Biochemist: The target is an acyl carrier protein from Cytophagales, and the binder is an antibody Fv, numbered sequentially along each chain.

Target sequence: MKKQVIDILKEFGIPESAITDQTHFSRDLGMDSLDSVDLIMQLEREFGIRIPDEDYHKLTTVQDVLTYLEAEQAATA

Starting design: VH: QVQLVQSGAEVKKPGSSVKVSCKASGGTFGDIAAHWVRQAPGQGLEWIGRIMLYNGRTNYNQKFKGRATITADKSTSTAYMELSSLRSEDTAVYYCARLYVGEGISVFYWGQGTLVTVSS VL: QIQLTQSPSSLSASVGDRVTITCSASSSVDFVYWYQQKPGKAPKAWIYYTDNLASGVPSRFSGSGSGTDYTLTISSLQPEDFATYYCQQGPGSDTTFGGGTKVEIK

Predicted structure:
Amino acid sequence: MKKQVIDILKEFGIPESAITDQTHFSRDLGMDSLDSVDLIMQLEREFGIRIPDEDYHKLTTVQDVLTYLEAEQAATA
Amino acid sequence: QVQLVQSGAEVKKPGSSVKVSCKASGGTFGDIAAHWVRQAPGQGLEWIGRIMLYNGRTNYNQKFKGRATITADKSTSTAYMELSSLRSEDTAVYYCARLYVGEGISVFYWGQGTLVTVSS
Amino acid sequence: QIQLTQSPSSLSASVGDRVTITCSASSSVDFVYWYQQKPGKAPKAWIYYTDNLASGVPSRFSGSGSGTDYTLTISSLQPEDFATYYCQQGPGSDTTFGGGTKVEIK
């Protein structure tokens, strides 16, 4: 799961060594709302899930994404 | 250590265009975005716009929309800013400022600046 | 678009003085960057994320603030601190700068 998230972020040009659990997409990476939608679409495709618009605000750091994906995986198991 | 080197000073006539380059070397690791900022003589910093390096998407200060064009070449780690329809008030030092992410933080590194003088 | 207003626009101070510079945003921001600029030189990263000193910045500098009000403080001014200081908000598509505060020798 974490490796798949890292691989997605590398497609944004972010080297693996610059990625920590505390990496903040807007603050650290300068991502705007369009970049965030792109990231969310790639997460949905990779993990076979749907992330509703009301949940976008929960996804501000790498750890937030991992926590969200773990909760989604548990709900579908 | 990252180093940003900009192209040399230019003297331009009103109505012409200028294109300034900004090449990153030595620790280009985590290079996310290139911003352009200018400073007229004796004045403060004015943001022109930026480019996201991964997809080339740009955003501009509305003051420069239609006159400024920001591009990048990832293979050479070089960003460019072109300003058209130059006027005397465009005389300024033009800086590139690159957003770098490393070890959980992001900071801007600045080039040395490029003096553009617009005079008849 | 968020406007940053720095105060004062300039000040004169003596070596050893405590100096405080303010940066006020027109609406709430999460943090600011601070830069030091000397004449004829590019700005240097000085403080990031409101209160973190950039590499090599002396501990006499500090930053604080939240919401709309941010400060840079020099606890005991040194000769090399005479410069112009700028605040910035936003690393993204809405980046803006304060007007600068020039710190001069008295």

Where is the site?

Structural biologist: It spans helices and loops, from F12 to A18 and S26 to D35, mixing nonpolar residues with R27 and several aspartates. Binder residues are marked heavy or light; the rest are the target's. Every structure and effect here is predicted, with no binding measurements involved.

Biochemist: The first step is light Y49→I. That CDR-L2 tyrosine rests against R27 and hydrogen-bonds to D28. What happens?

Structural biologist: Predicted binding is essentially unchanged, so the starting design remains the incumbent, the best so far and the base for the next edit. Isoleucine keeps the R27 contact without the hydrogen bond, suggesting that bond is dispensable.

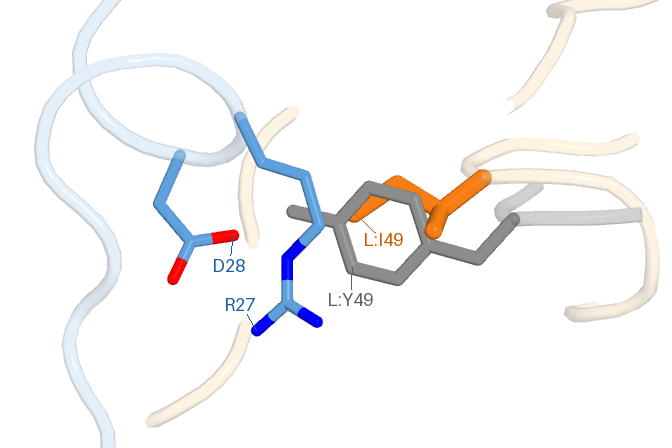
Light Y49→I near R27 and D28, with the old side chain gray, the new one orange and target residues blue. In every panel, a dashed line is a polar contact in that particular model; the text counts only contacts that most of the models share.

Biochemist: And heavy Y54→T, in CDR-H2? This tyrosine lies against F12 and hydrogen-bonds to D35 and D38.

Structural biologist: The modelled interaction gets weaker, and the edit is dropped. Threonine touches G13 instead, while heavy N55 gains a hydrogen bond to D35 and heavy V101 meets A18. Threonine is probably too short to cover F12.

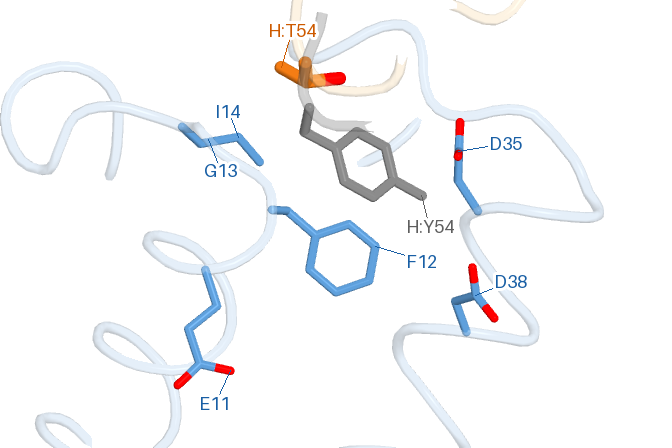
Heavy Y54→T with target F12, G13, D35 and D38.

Biochemist: What about heavy R57→S + heavy E103→S? The CDR-H2 arginine forms salt bridges with D32 and D35 and touches L34; the CDR-H3 glutamate grazes S17 and A18.

Structural biologist: Predicted affinity decreases, so neither is kept. Heavy S57 has no lasting contact, and heavy S103 only brushes S17, A18 and T20. The lost salt bridges are a likely cause, though the edits are not separated.

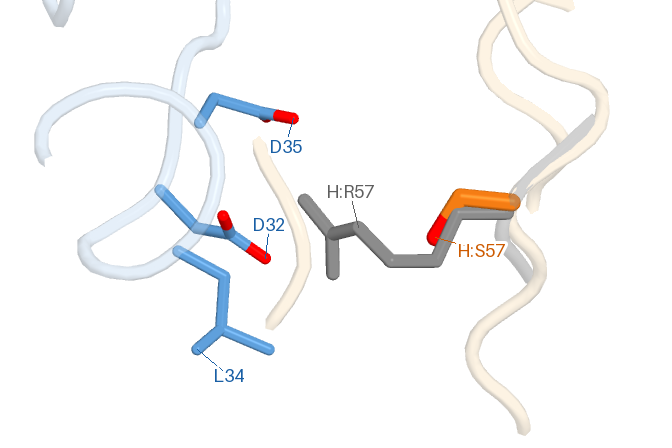
Heavy R57→S with target D32, L34 and D35.

Biochemist: Heavy G30→P replaces a CDR-H1 glycine that just reaches P15. Does it matter?

Structural biologist: Predicted binding stays about level, and glycine remains. Proline settles against P15, but that added contact apparently brings little.

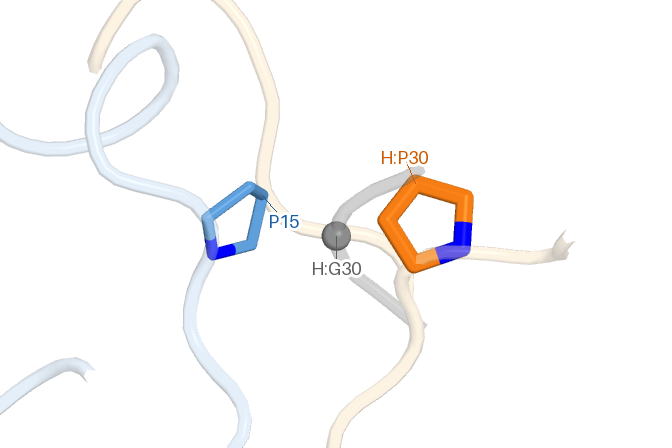
Heavy G30→P beside target P15.

Biochemist: Heavy S106, in CDR-H3, sits against D28 and hydrogen-bonds to the backbone of R27 and D28. How does heavy S106→R fare?

Structural biologist: It is disfavored by the calculation and set aside. No reliable binding arrangement emerges, so I can only infer that arginine is too large for so close an approach.

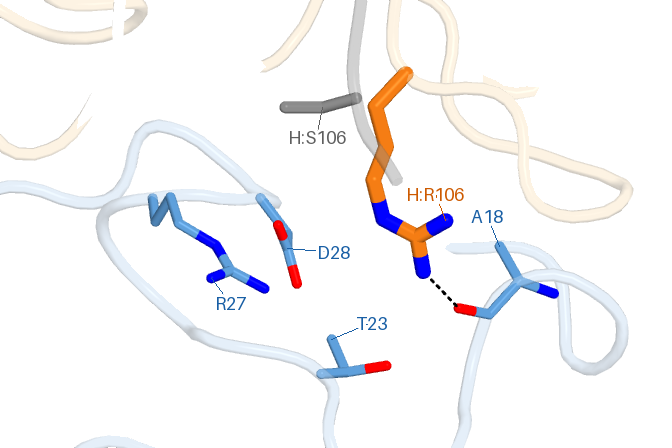
Heavy S106→R with target A18, T23, R27 and D28.

Biochemist: And heavy E103→D + heavy S106→P, changing the glutamate near S17 and that same backbone-bonding serine?

Structural biologist: Predicted binding is reduced, and the incumbent stands. The binder's placement is again uncertain. Proline lacks serine's hydroxyl and restricts the loop, which may matter, but the aspartate could contribute too.

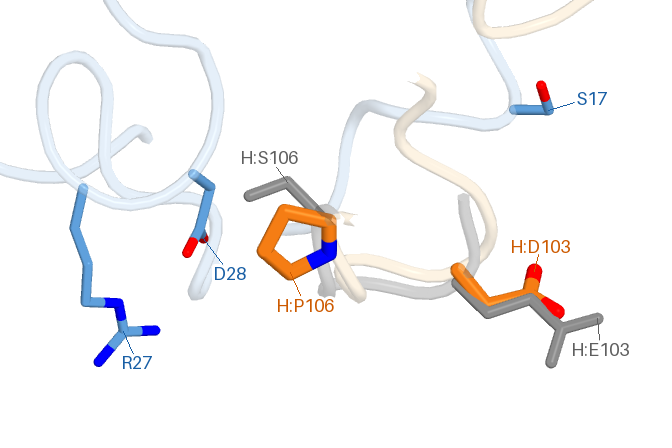
Heavy E103→D + heavy S106→P with target S17, R27 and D28.

Biochemist: Next is heavy M52→F + light S93→F. The CDR-H2 methionine skims L29, G30 and D35, and the CDR-L3 serine skims D32.

Structural biologist: The modelled interaction gets much weaker, and both are discarded. There is no dependable model of the contacts. The rings may crowd the interface, though neither can be singled out.

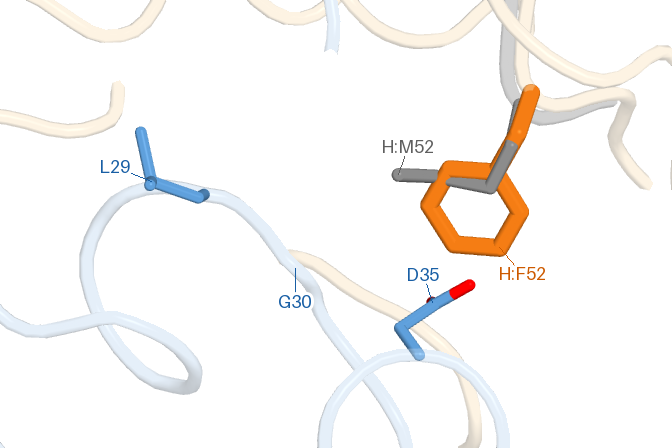
Heavy M52→F, with the variant laid onto the earlier design's pose, near target L29, G30 and D35.

Biochemist: What of heavy Y54→F, at the tyrosine that touches F12 and bonds to D35 and D38?

Structural biologist: Predicted binding is improved, making this the new incumbent. Phenylalanine lies against F12, G13 and M31. Heavy M52 now presses on G30, heavy N55 bonds to D35, and heavy V101 meets A18. Those last two contacts also appear with threonine, so the likelier explanation is a large nonpolar group covering a nonpolar patch.

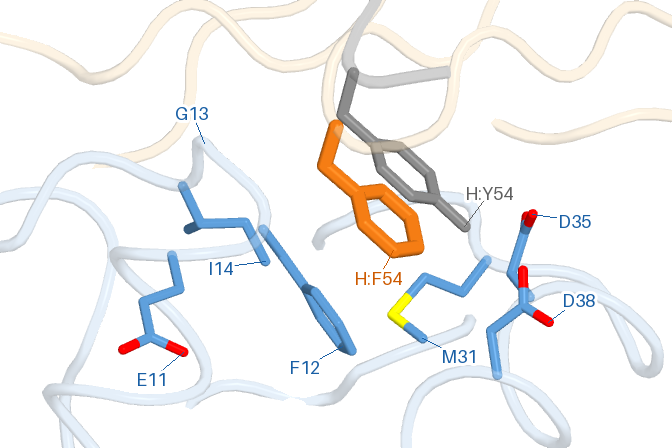
Heavy Y54→F with target F12, G13, M31, D35 and D38.

Biochemist: Heavy A33, in CDR-H1, makes no consistent target contact. What does heavy A33→S do?

Structural biologist: Predicted affinity increases, and the serine is carried forward. It makes no consistent contact either, and heavy M52 eases off G30. The contacts do not explain this gain.

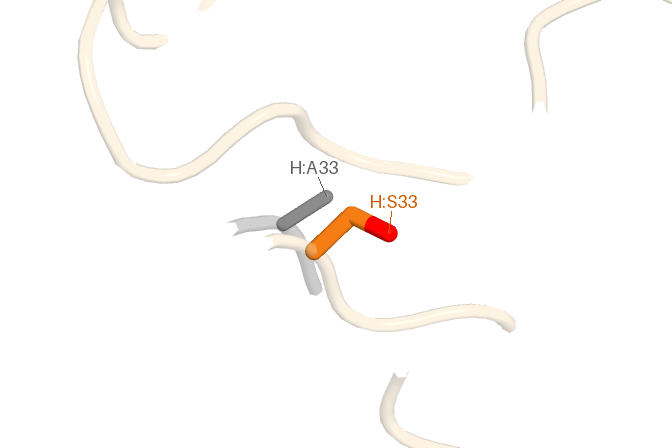
Heavy A33→S, with no target residue close enough to draw.

Biochemist: And its neighbor, heavy I32→L? The isoleucine currently nestles against P15 and L29.

Structural biologist: The calculation disfavors it, so isoleucine stays. Leucine touches I14 and L29. Heavy F54 trades G13 and I14 for D35, and the heavy G30 backbone loses its hydrogen bond to S17. Heavy R50 gains a salt bridge to D35 and heavy N55 a bond to D38, but the altered branching seems to unsettle the nonpolar fit.

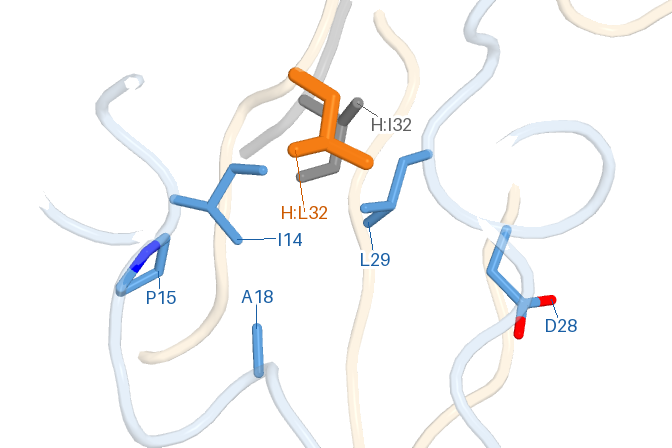
Heavy I32→L with target I14, P15 and L29.

Biochemist: Then comes heavy M52→W + light S93→H. The methionine now rests on M31, while the serine grazes G30 and D32.

Structural biologist: Predicted affinity decreases sharply, and the pair is rejected. Tryptophan contacts L29 and G30, histidine contacts D32, and heavy R50 bridges to D35. However, heavy F54 loses M31 and heavy G30 its bond to S17. As with the paired phenylalanines, bulk at one or both positions probably displaces useful contacts.

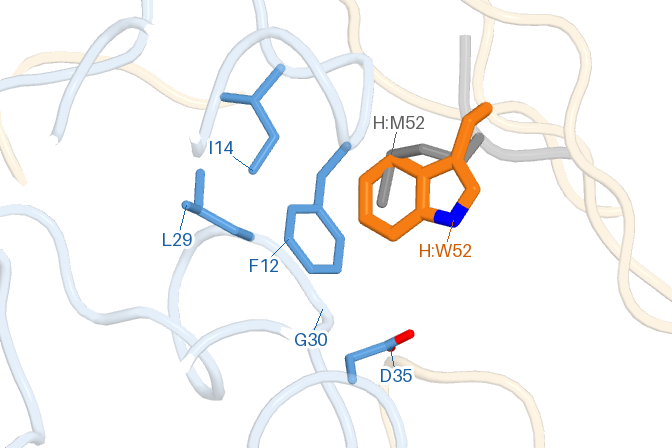
Heavy M52→W, with the old binder laid onto the new pose, near target F12, I14, L29, G30 and D35.

Biochemist: What about heavy E103→G, removing a side chain that hardly reaches S17?

Structural biologist: Predicted binding is practically unchanged, and the incumbent holds. Glycine has no stable contact. The glutamate seems to contribute little, which points toward its partner edits as the trouble in the earlier pairs.

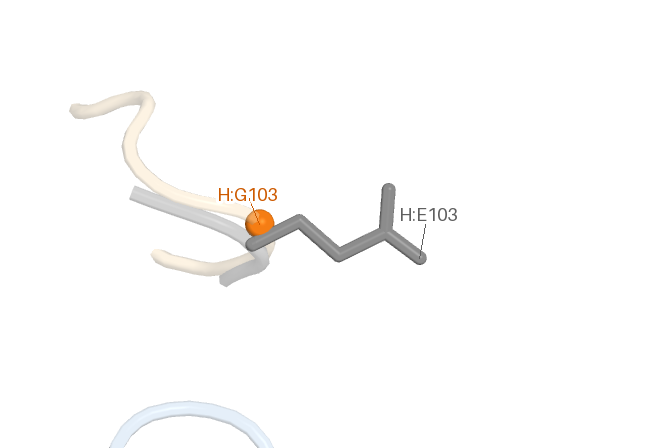
Heavy E103→G, with no target residue near enough to show.

Biochemist: And heavy R57→G? In the incumbent, this arginine lies along L34 and pairs with D35 and D38.

Structural biologist: The modelled interaction weakens, so arginine is retained. Glycine keeps none of those contacts. Together with the serine variant, this suggests the acidic patch needs a long, positively charged partner.

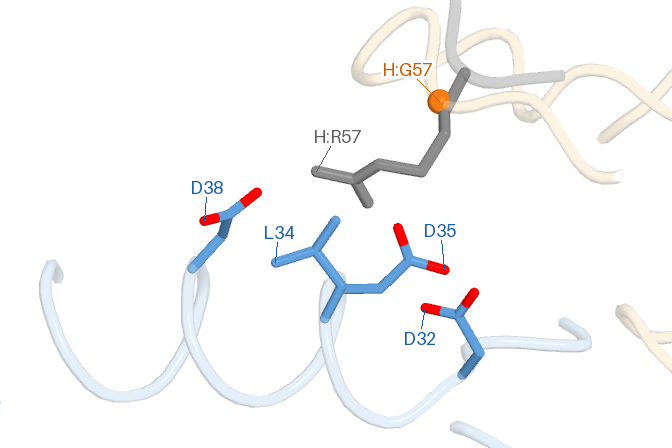
Heavy R57→G with target D32, L34, D35 and D38.

Biochemist: How about heavy I32→V + heavy S106→A? The isoleucine touches P15 and L29; the serine touches D28 and bonds to its backbone.

Structural biologist: Predicted binding is reduced, and neither is adopted. Both replacements keep those neighbors, and heavy M52 regains G30, but the hydrogen bond disappears. That loss, valine's smaller surface, or both could be responsible.

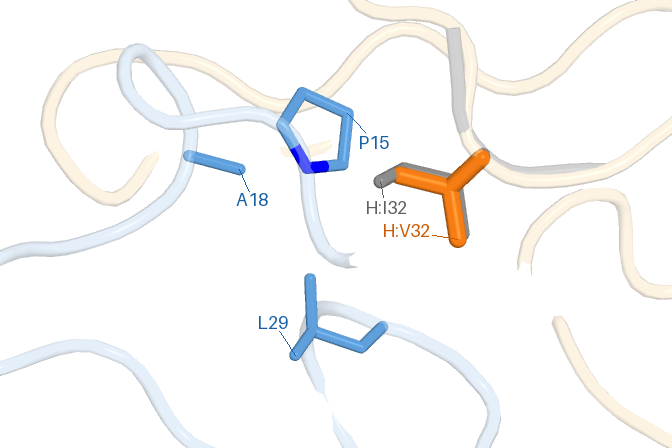
Heavy I32→V with target P15, A18 and L29.

Biochemist: The next step is heavy T28→N + light F31→Q. The CDR-H1 threonine brushes S17, and the CDR-L1 phenylalanine leans on R27.

Structural biologist: Predicted affinity hardly moves, leaving the incumbent in place. Asparagine makes no persistent contact, while glutamine still lies against R27, so a ring appears unnecessary there.

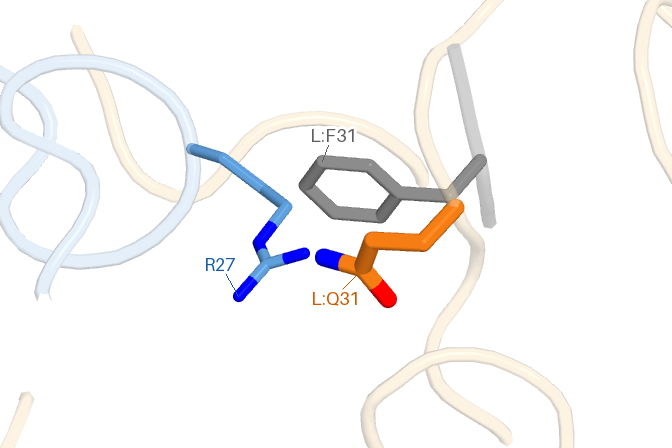
Light F31→Q beside target R27.

Biochemist: What happens with heavy R57→Y + heavy N59→Y? The arginine engages L34, D35 and D38, and the nearby asparagine just reaches D32.

Structural biologist: The pair is strongly disfavored by the calculation and dropped. Heavy Y57 touches L34 and hydrogen-bonds to D38, heavy Y59 touches D32 and bonds to D35, and heavy F54 loses I14. Neutral hydrogen bonds probably cannot replace the charge pairing, though added bulk may also hurt.

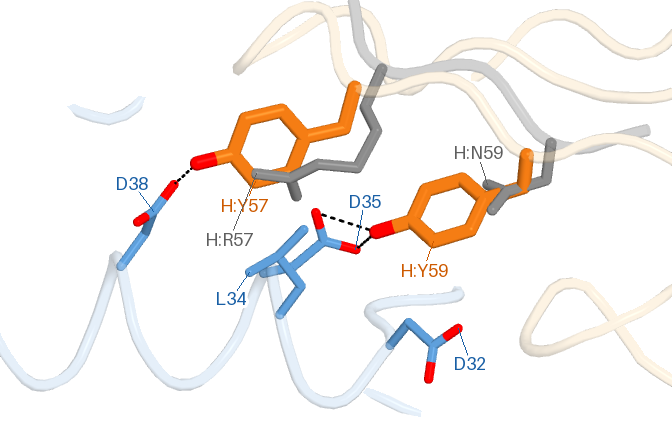
Heavy R57→Y + heavy N59→Y with target D32, L34, D35 and D38.

Biochemist: And heavy F29→Q, where the CDR-H1 ring makes only glancing contact with S17?

Structural biologist: Predicted binding is about the same, so phenylalanine stays. Glutamine also skims S17, and heavy S106 sits less snugly on D28. The edited position looks peripheral.

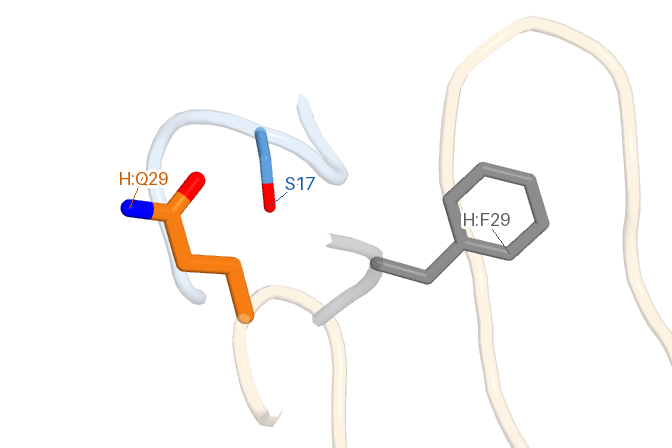
Heavy F29→Q, with the old binder laid onto the new pose, near target S17.

Biochemist: What about heavy F54→M + light Y49→H? The phenylalanine covers F12, G13, I14 and M31; the tyrosine touches R27 and hydrogen-bonds to D28.

Structural biologist: The modelled interaction gets stronger, and both edits are kept. Methionine covers the same patch, while histidine touches R27 and D28 and bonds to the R27 backbone. A flexible nonpolar chain may fit more closely, or the smaller ring may sit better; this step cannot assign the credit.

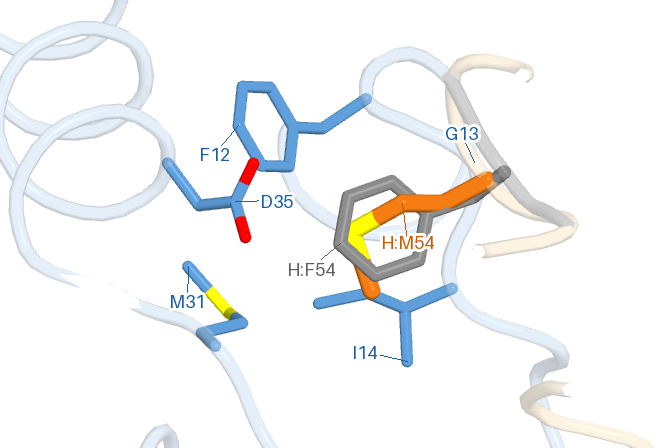
Heavy F54→M with target F12, G13, I14 and M31.

Biochemist: Which design is best overall?

Structural biologist: The one carrying heavy A33→S + heavy Y54→M + light Y49→H. Its predicted binding is greatly improved over the start, and its interface is modelled with confidence.

Final design: VH: QVQLVQSGAEVKKPGSSVKVSCKASGGTFGDISAHWVRQAPGQGLEWIGRIMLMNGRTNYNQKFKGRATITADKSTSTAYMELSSLRSEDTAVYYCARLYVGEGISVFYWGQGTLVTVSS VL: QIQLTQSPSSLSASVGDRVTITCSASSSVDFVYWYQQKPGKAPKAWIYHTDNLASGVPSRFSGSGSGTDYTLTISSLQPEDFATYYCQQGPGSDTTFGGGTKVEIK

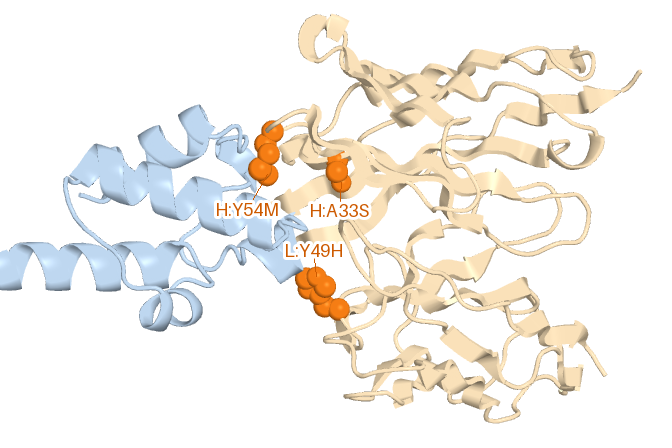
The whole final complex, with the target pale blue, the binder pale orange and side chains that differ from the start as orange spheres.

Biochemist: So what does this target want from a binder?

Structural biologist: The predictions favor a sizeable nonpolar side chain at heavy 54, over F12, G13, I14 and M31, and isoleucine at heavy 32, against P15 and L29. They favor arginine at heavy 57, facing the aspartates, and apparently a small hydrogen-bonding serine at heavy 106, by the D28 backbone. Serine at heavy 33 helps for unexplained reasons. Around R27, light 31 and 49 tolerate variety, with histidine at light 49 in the best design.

Heavy R50 and N55 also engage the aspartates, heavy L99 and V101 cover L29, and light P91 meets G30, though no edit tests them. The calculations argue against threonine at heavy 54, leucine at heavy 32, removing the charge at heavy 57, arginine or possibly proline at heavy 106, and aromatic rings at heavy 52 and light 93 together.